Nanobody mutations against a SnoaL-like domain-containing protein from Bacteroidota

Target: MTNDKFRIVFEKYLDAFAKESPAEQEQLLNSSVAEDVIFTNPGVDGRGRSSLLAHATGFQKKFPGGYFRVNWFRQQHGQLLSEWTQYDQQGQALFTAHSYGRLNEDGLLIHLAGFWADGAV

Starting nanobody and initial reference, numbered sequentially: QVQLVESGGGLVQAGGSLRLSCAASGFTDSNAVIAWYRQAPGKEREWVAAIEGYRGRPRYADSVKGRFTISRDNAKNTVYLQMNSLKPEDTAVYYCNVNLPGIYFGIYKYWGQGTQVTVSA

Modelled complex:
């Protein structure tokens, strides 16, 4: 049996993107990320939980019913590395990418970085 | 630029087999989801099978599960669809598809020209 509370927190963060209600998204982010979280990916260099909530709300507007699933997860010294796949509402896989995360002593994500190549090559 | 070239289609009797190939280039395949779709005359294009990311997790539509096998040769950057126990209802143009991520929730969808599969009774 594996105790994986870092994975649970990371999955709450991902699940926030899957909720249609901004109130549900906010509730999940409040229990997974710090107020001053830094989050980056190829298109975003942002800071703050409220900015991340806006990002999650934008995801649901673009991909109603879309969601993420973790393929694998590693953790060490308050840091995580994960591979995940984005799915559409019909459950079709769209793409696979990777995330780094760092948690504070309270078990909240303080830094999130997503990595993928821009497909416009 | 992204290029997808299908080959291996043809005419085959019911119960027979064909192997389709999709030669892919012009993108980073660690984030790609490569899939096969098919379109029969008078029908909408339907998903058949997909292989996710570099390590290659296969998925199948129920109508082909157990009969079709998707695989990837990373050295050749080629995806295969082995089609066994073919039925007349498998007759269609088969298309290779890749989905690549972009910025701001962009998804770039690329399609090959298609290869005809005809299954005679």
């Amino acid at each position: 049996m594996t105790n994986d509370k870092f994975r649970i927190v990371f999955e709450k963060y991902l699940d926030a993107f899957a909720k249609e209600s901004p109130a549900e998204q906010e509730q999940l982010l409040n229990s997974s990320v710090a107020e001053d979280v830094i989050f980056t990916n190829p298109g975003v260099d942002g800071r703050g939980r409220s900015s991340l909530l806006a990002h999650a709300t934008g995801f649901q507007k673009k991909f109603p019913g879309g969601y993420f699933r973790v393929n694998w997860f590693r953790q060490q010294h308050g840091q995580l590395l994960s591979e995940w796949t984005q799915y559409d509402q019909q459950g079709q896989a769209l793409f696979t990418a990777h995330s780094y995360g760092r948690l504070n002593e309270d078990g909240l994500l303080i830094h999130l970085a997503g990595f993928w190549a821009d497909g416009a090559v | 630029q992204v290029q997808l070239v299908e080959s291996g289609g043809g005419l085959v009797q019911a119960g027979g087999s064909l192997r389709l190939s999709c030669a892919a280039s012009g993108f980073t395949d660690s984030n790609a989801v490569i899939a096969w779709y098919r379109q029969a005359p008078g029908k909408e294009r339907e998903w058949v099978a997909a292989i996710e990311g570099y390590r290659g997790r296969p998925r199948y539509a129920d109508s082909v599960k157990g009969r079709f096998t998707i695989s990837r040769d990373n050295a050749k950057n080629t995806v295969y669809l082995q089609m066994n126990s073919l039925k007349p209802e498998d007759t269609a143009v088969y298309y290779c598809n890749v989905n690549l991520p972009g910025i701001y929730f962009g998804i770039y969808k690329y399609w090959g020209q298609g290869t005809q599969v005809t299954v005679s009774a």

All structures and binding outcomes here come from prediction, and none has been measured.

Q: What happens with methionine in place of the nanobody's Phe105, in CDR3?

A: The modelled interface deteriorates. Phe105 rests against the target's His55, Gly58, Phe59, Lys62 and Phe63, whereas the methionine variant cannot be placed reliably. A flexible chain may suit this partly aromatic patch less well than a ring. Phe105 stays.

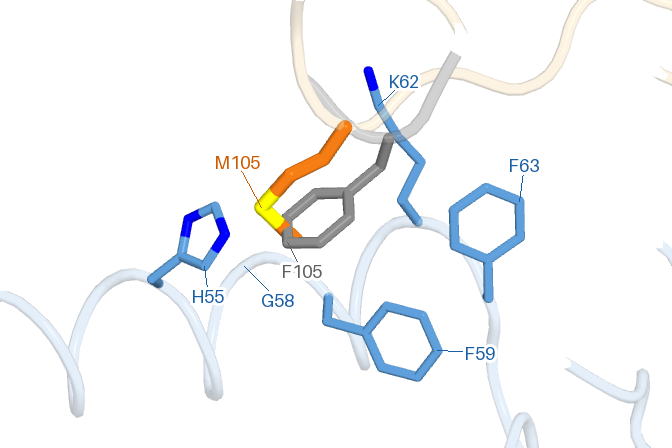
Methionine in place of Phe105 near the target's His55, Phe59 and Phe63, with the old side chain gray, the new orange and the target blue. Each close-up shows one of several predicted models, with close polar atoms joined by dashes; the text counts only contacts that most of the models share.

Q: What about threonine in place of Gly26, in CDR1?

A: The modelled interface improves, and this becomes the reference. Gly26 only grazes the target's Val121, and threonine has no consistent partner, so contacts do not explain the gain.

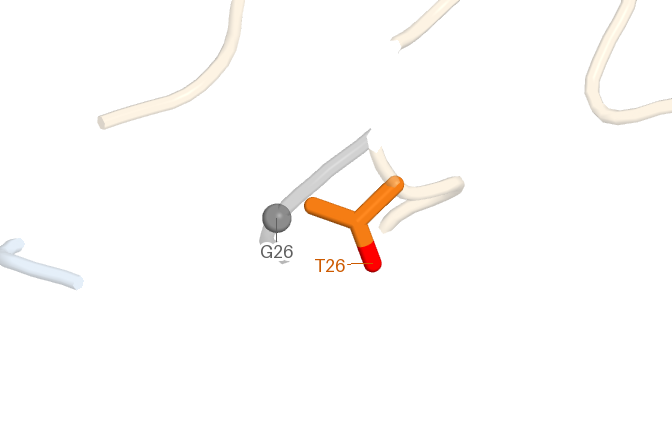
Threonine in place of Gly26, with no target residue close enough to draw.

Q: How does glycine fare in place of CDR3's Phe105?

A: The modelled interface deteriorates sharply, leaving the reference unchanged. No dependable complex emerges. Glycine offers no side chain to the patch around the target's Phe59 and Phe63, and it may also loosen the loop.

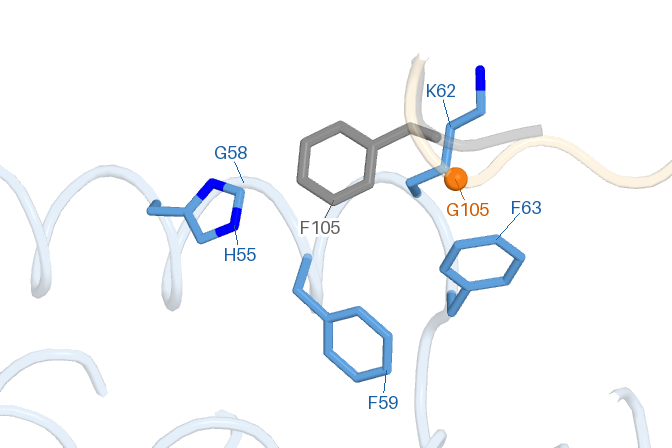
Glycine in place of Phe105, overlaid on the earlier pose, with the target's His55, Gly58, Phe59, Lys62 and Phe63.

Q: What follows from serine in place of Tyr54 in CDR2, together with asparagine in place of Gly106 in CDR3?

A: The modelled interface improves greatly, and both mutations enter the reference. Neither original residue holds a lasting contact. Ser54 hydrogen-bonds to the target's Trp72 and Glu83, also using its backbone to reach Glu83, while Asn106 just brushes the target's Lys62. The nanobody's Arg57 loses a hydrogen bond to target Asn71, and its Ile103 leaves target Asp118. A small hydroxyl side chain plausibly fits these polar partners, but this round cannot divide the credit.

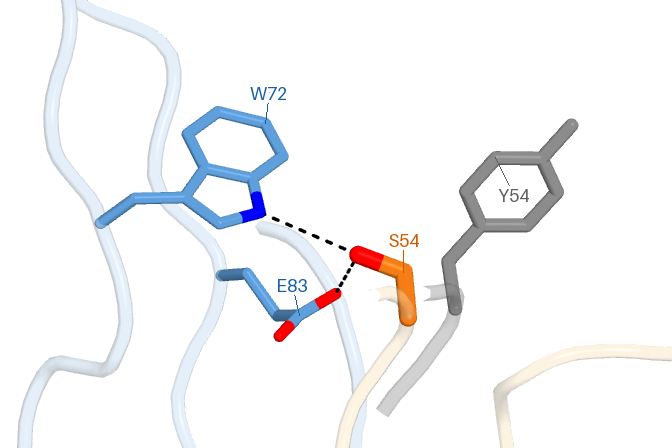
Serine in place of Tyr54, with the target's Trp72 and Glu83.

Q: This round puts tyrosine in place of Arg57, in CDR2. What results?

A: A large deterioration of the modelled interface, with no trustworthy placement of the nanobody. Arg57 has no persistent target partner in the reference, so contacts leave this unexplained. The arginine is kept.

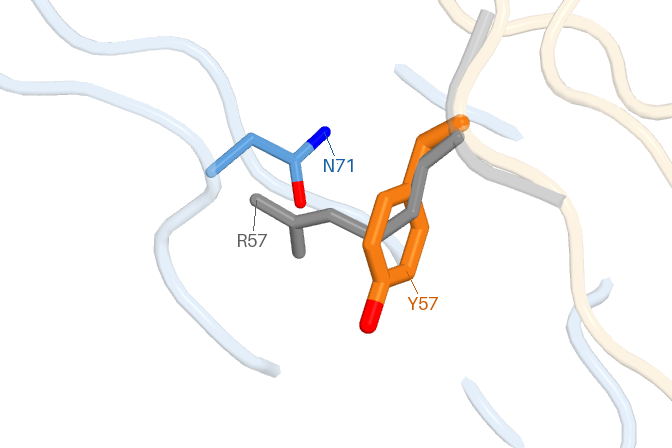
Tyrosine in place of Arg57, overlaid on the earlier pose, with the target's Asn71.

Q: What if CDR2 takes serine in place of Glu52 and alanine in place of Gly53?

A: The modelled interface deteriorates, and neither is kept. Glu52 hydrogen-bonds to and leans on the target's Tyr87, and Gly53's backbone bonds to target Thr96. Ser52 merely skims Thr96, and Ala53 holds no regular contact. The nanobody's Arg59 now meets Tyr87, but its Ser54 loses the Trp72 bond and the backbone bond to Glu83. Either mutation might have shifted the loop.

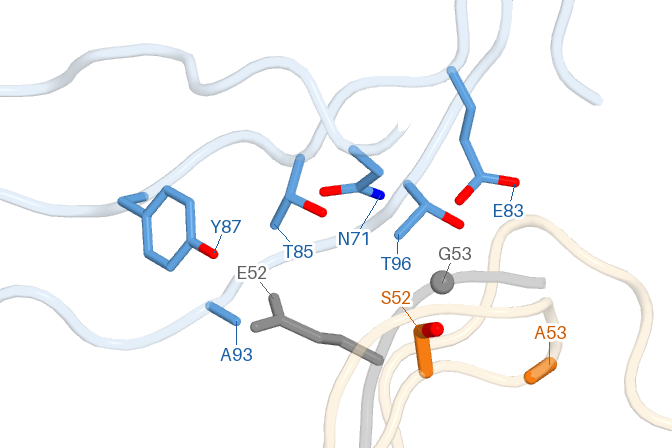
Serine and alanine in place of Glu52 and Gly53, with target residues including Glu83, Tyr87 and Thr96.

Q: And serine in place of Arg55, also in CDR2?

A: Here the modelled interface deteriorates, so Arg55 remains. Its long side chain lies against the target's Trp72, whereas serine makes only glancing contact with target Glu83. Neighbouring Ser54 loses the same bonds as in the previous round, suggesting that Arg55 helps hold it in position.

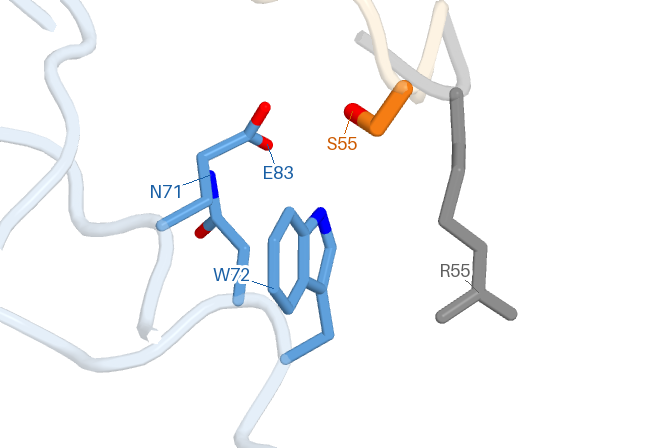
Serine in place of Arg55, with the target's Asn71, Trp72 and Glu83.

Q: What does phenylalanine do in place of CDR2's Glu52?

A: It improves the modelled interface and joins the reference. Glutamate's contact and hydrogen bond with the target's Tyr87 give way to a ring lying against target Thr85 and Ala93. Covering these small strand and loop residues with a nonpolar surface seems worth more than the lost bond.

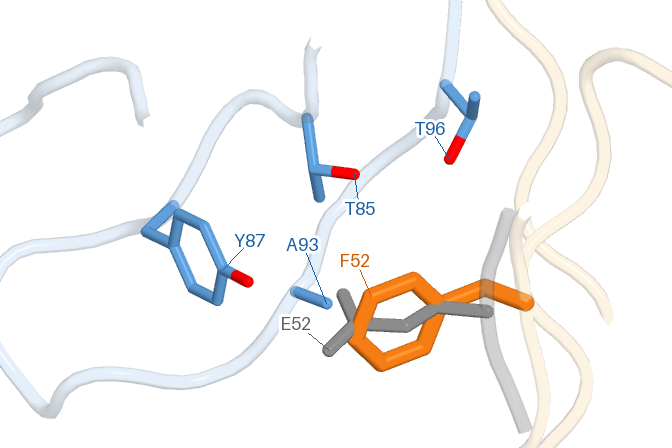
Phenylalanine in place of Glu52, with the target's Thr85, Tyr87, Ala93 and Thr96.

Q: What comes of aspartate in place of Gly53 in CDR2, with valine in place of Ile107 in CDR3?

A: The modelled interface deteriorates, and the reference stands. Gly53 lightly touches the target's Asn71, Glu83 and Thr96, and aspartate brings a negative charge near Glu83. Val107 keeps isoleucine's target partners, Phe63, Leu94 and Phe95. Elsewhere, framework Tyr37 replaces Trp47 against target Gln92, Phe52 gains a backbone bond to Thr96, and the nanobody's Tyr110 loses its bond to target Gly119. Charge repulsion is a plausible cause, though not an isolated one.

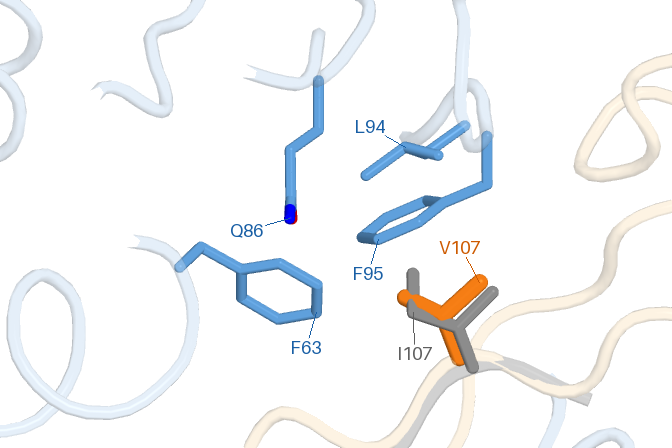
Valine in place of Ile107, with the target's Phe63, Gln86, Leu94 and Phe95.

Q: How does tyrosine compare in place of Phe52, in CDR2?

A: The modelled interface holds about level, and Phe52 is retained. Tyrosine keeps the contacts with the target's Thr85 and Ala93, reaches Thr96 and hydrogen-bonds to Tyr87. The shared ring appears to matter more than the added hydroxyl.

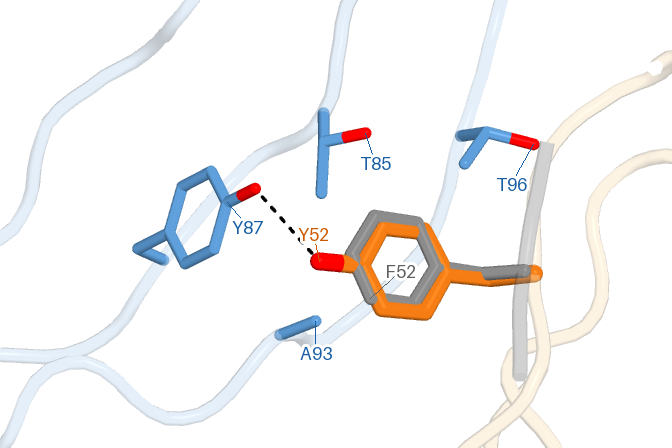
Tyrosine in place of Phe52, with the target's Thr85, Tyr87, Ala93 and Thr96.

Q: What happens with tyrosine in place of Ser30 in CDR1 and aspartate in place of Phe105 in CDR3?

A: Little changes in the quality of the modelled interface, and neither is adopted. Ser30 grazes the target's Thr96, while tyrosine grazes both that and His98. Asp105 keeps only Lys62 and Phe63 of the ring's target partners. The nanobody's Tyr104 gains a backbone bond to Lys62, and its Ile103 leaves target Gly43. The new bond, or attraction between aspartate and lysine, may offset the lost packing.

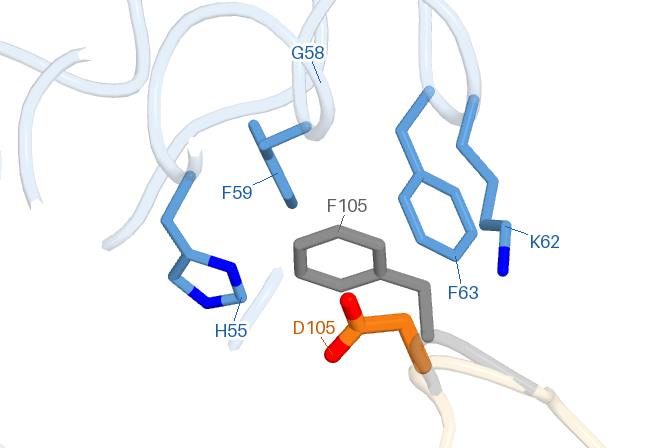
Aspartate in place of Phe105, with the target's His55, Gly58, Phe59, Lys62 and Phe63.

Q: What is the effect of lysine in place of Tyr110, in CDR3?

A: The modelled interface deteriorates severely, so Tyr110 stays. Tyrosine hydrogen-bonds to the backbone of the target's Gly119, while the lysine variant finds no convincing arrangement. A rigid ring may present its donor more precisely than a flexible, charged chain.

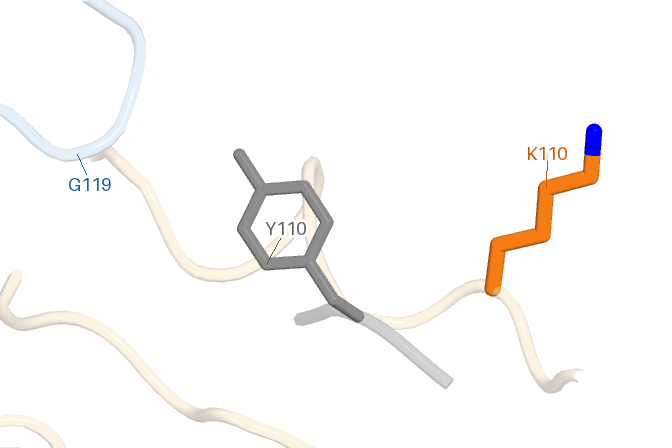
Lysine in place of Tyr110, overlaid on the earlier pose, with the target's Gly119.

Q: What about asparagine in place of Ser54 in CDR2, with tyrosine in place of Phe105 in CDR3?

A: The pair makes the modelled interface deteriorate and is dropped. Asn54 keeps the bond to the target's Trp72 and the backbone bond to Glu83, but lacks serine's side-chain bond to Glu83. Of the ring's target partners, Tyr105 retains only Phe63. The nanobody's Ile107 leaves target Leu94, while its Ile103 regains Asp118. Either mutation could be responsible.

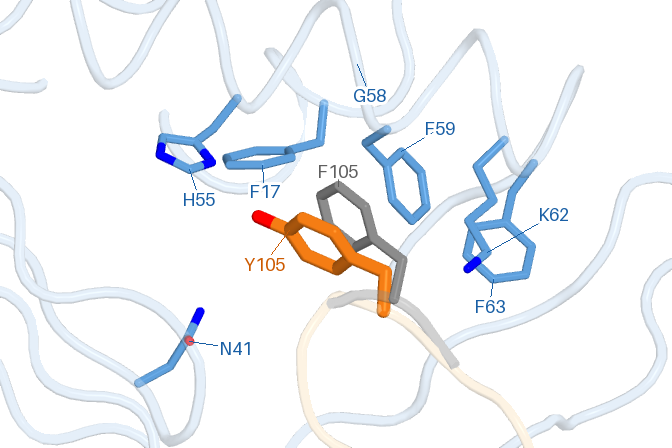
Tyrosine in place of Phe105, with target residues including His55, Phe59, Lys62 and Phe63.

Q: How does lysine fare in place of Leu100, in CDR3?

A: The modelled interface deteriorates drastically, and the reference is kept. Leu100 nestles against the target's Gly119, but with lysine the complex is too uncertain to read. A charge is probably costly so near the target's nonpolar Leu94, Phe95 and Trp116.

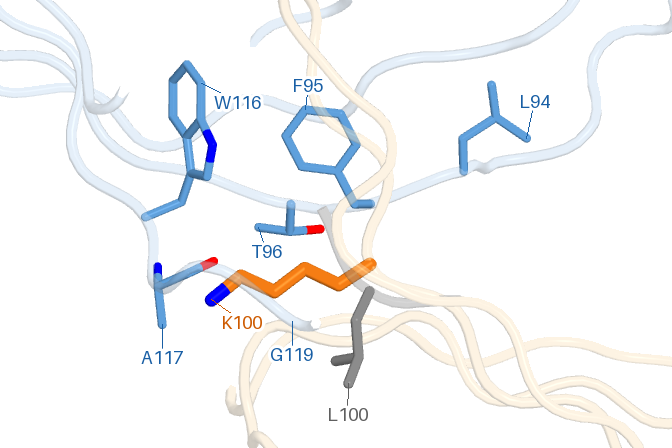
Lysine in place of Leu100, overlaid on the earlier pose, with target residues including Phe95, Trp116 and Gly119.

Q: What results from leucine in place of CDR3's Phe105?

A: The modelled interface is about as good as before, and Phe105 remains. Leucine keeps only the target's Phe59 from the ring's partners, and the nanobody's Ile103 trades target Gly43 for Asp118. The full ring is evidently dispensable in this background. Contacts do not explain why methionine fared badly in the starting design.

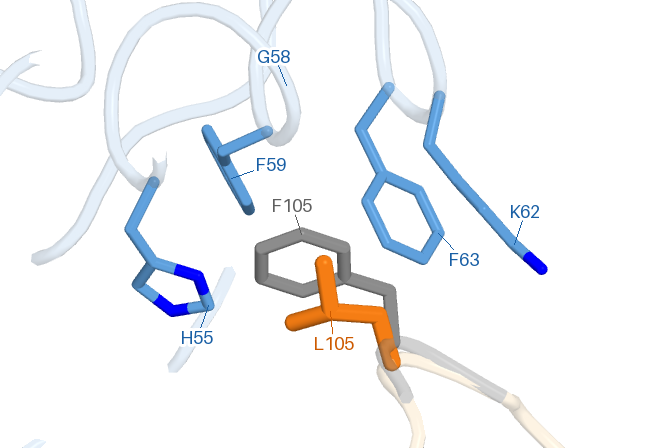
Leucine in place of Phe105, with the target's His55, Gly58, Phe59, Lys62 and Phe63.

The best design carries Thr26, Phe52, Ser54 and Asn106. Its modelled interface is confidently predicted and greatly improved over the start.

Its sequence: QVQLVESGGGLVQAGGSLRLSCAASTFTDSNAVIAWYRQAPGKEREWVAAIFGSRGRPRYADSVKGRFTISRDNAKNTVYLQMNSLKPEDTAVYYCNVNLPGIYFNIYKYWGQGTQVTVSA

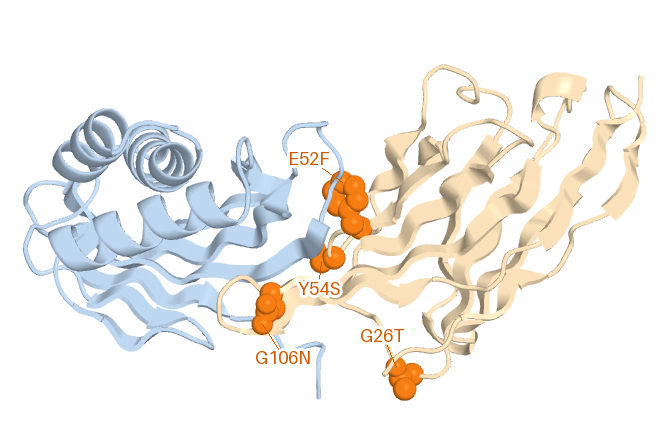
The final complex, with the target pale blue, the nanobody pale orange and the side chains changed from the start as orange spheres.

Against this target, the predictions favor a largely nonpolar CDR3. Nanobody Leu100, Pro101 and Tyr108 flank target Gly119, whose backbone accepts a bond from Tyr110, and Pro101 and Ile107 meet target Phe95. Nanobody position 105 faces the target's Phe59 and Phe63 patch, where phenylalanine makes the broadest contact, leucine serves about equally, and aspartate is tolerated alongside Tyr30. In CDR1, Asn31 bonds to the backbone of target Thr96 and Ala117, and Val33 covers target Ala93 to Phe95, though neither was varied.

In CDR2, they favor an aromatic ring at 52 over target Thr85 and Ala93, probably glycine at 53, and a small hydrogen-bonding residue at 54 for target Trp72 and Glu83. Arginine is preferred to serine at 55, despite lying near target Arg74, and to tyrosine at 57. They disfavor lysine at nanobody positions 100 and 110, glycine or methionine at 105, and possibly a negative charge beside the target's Glu83.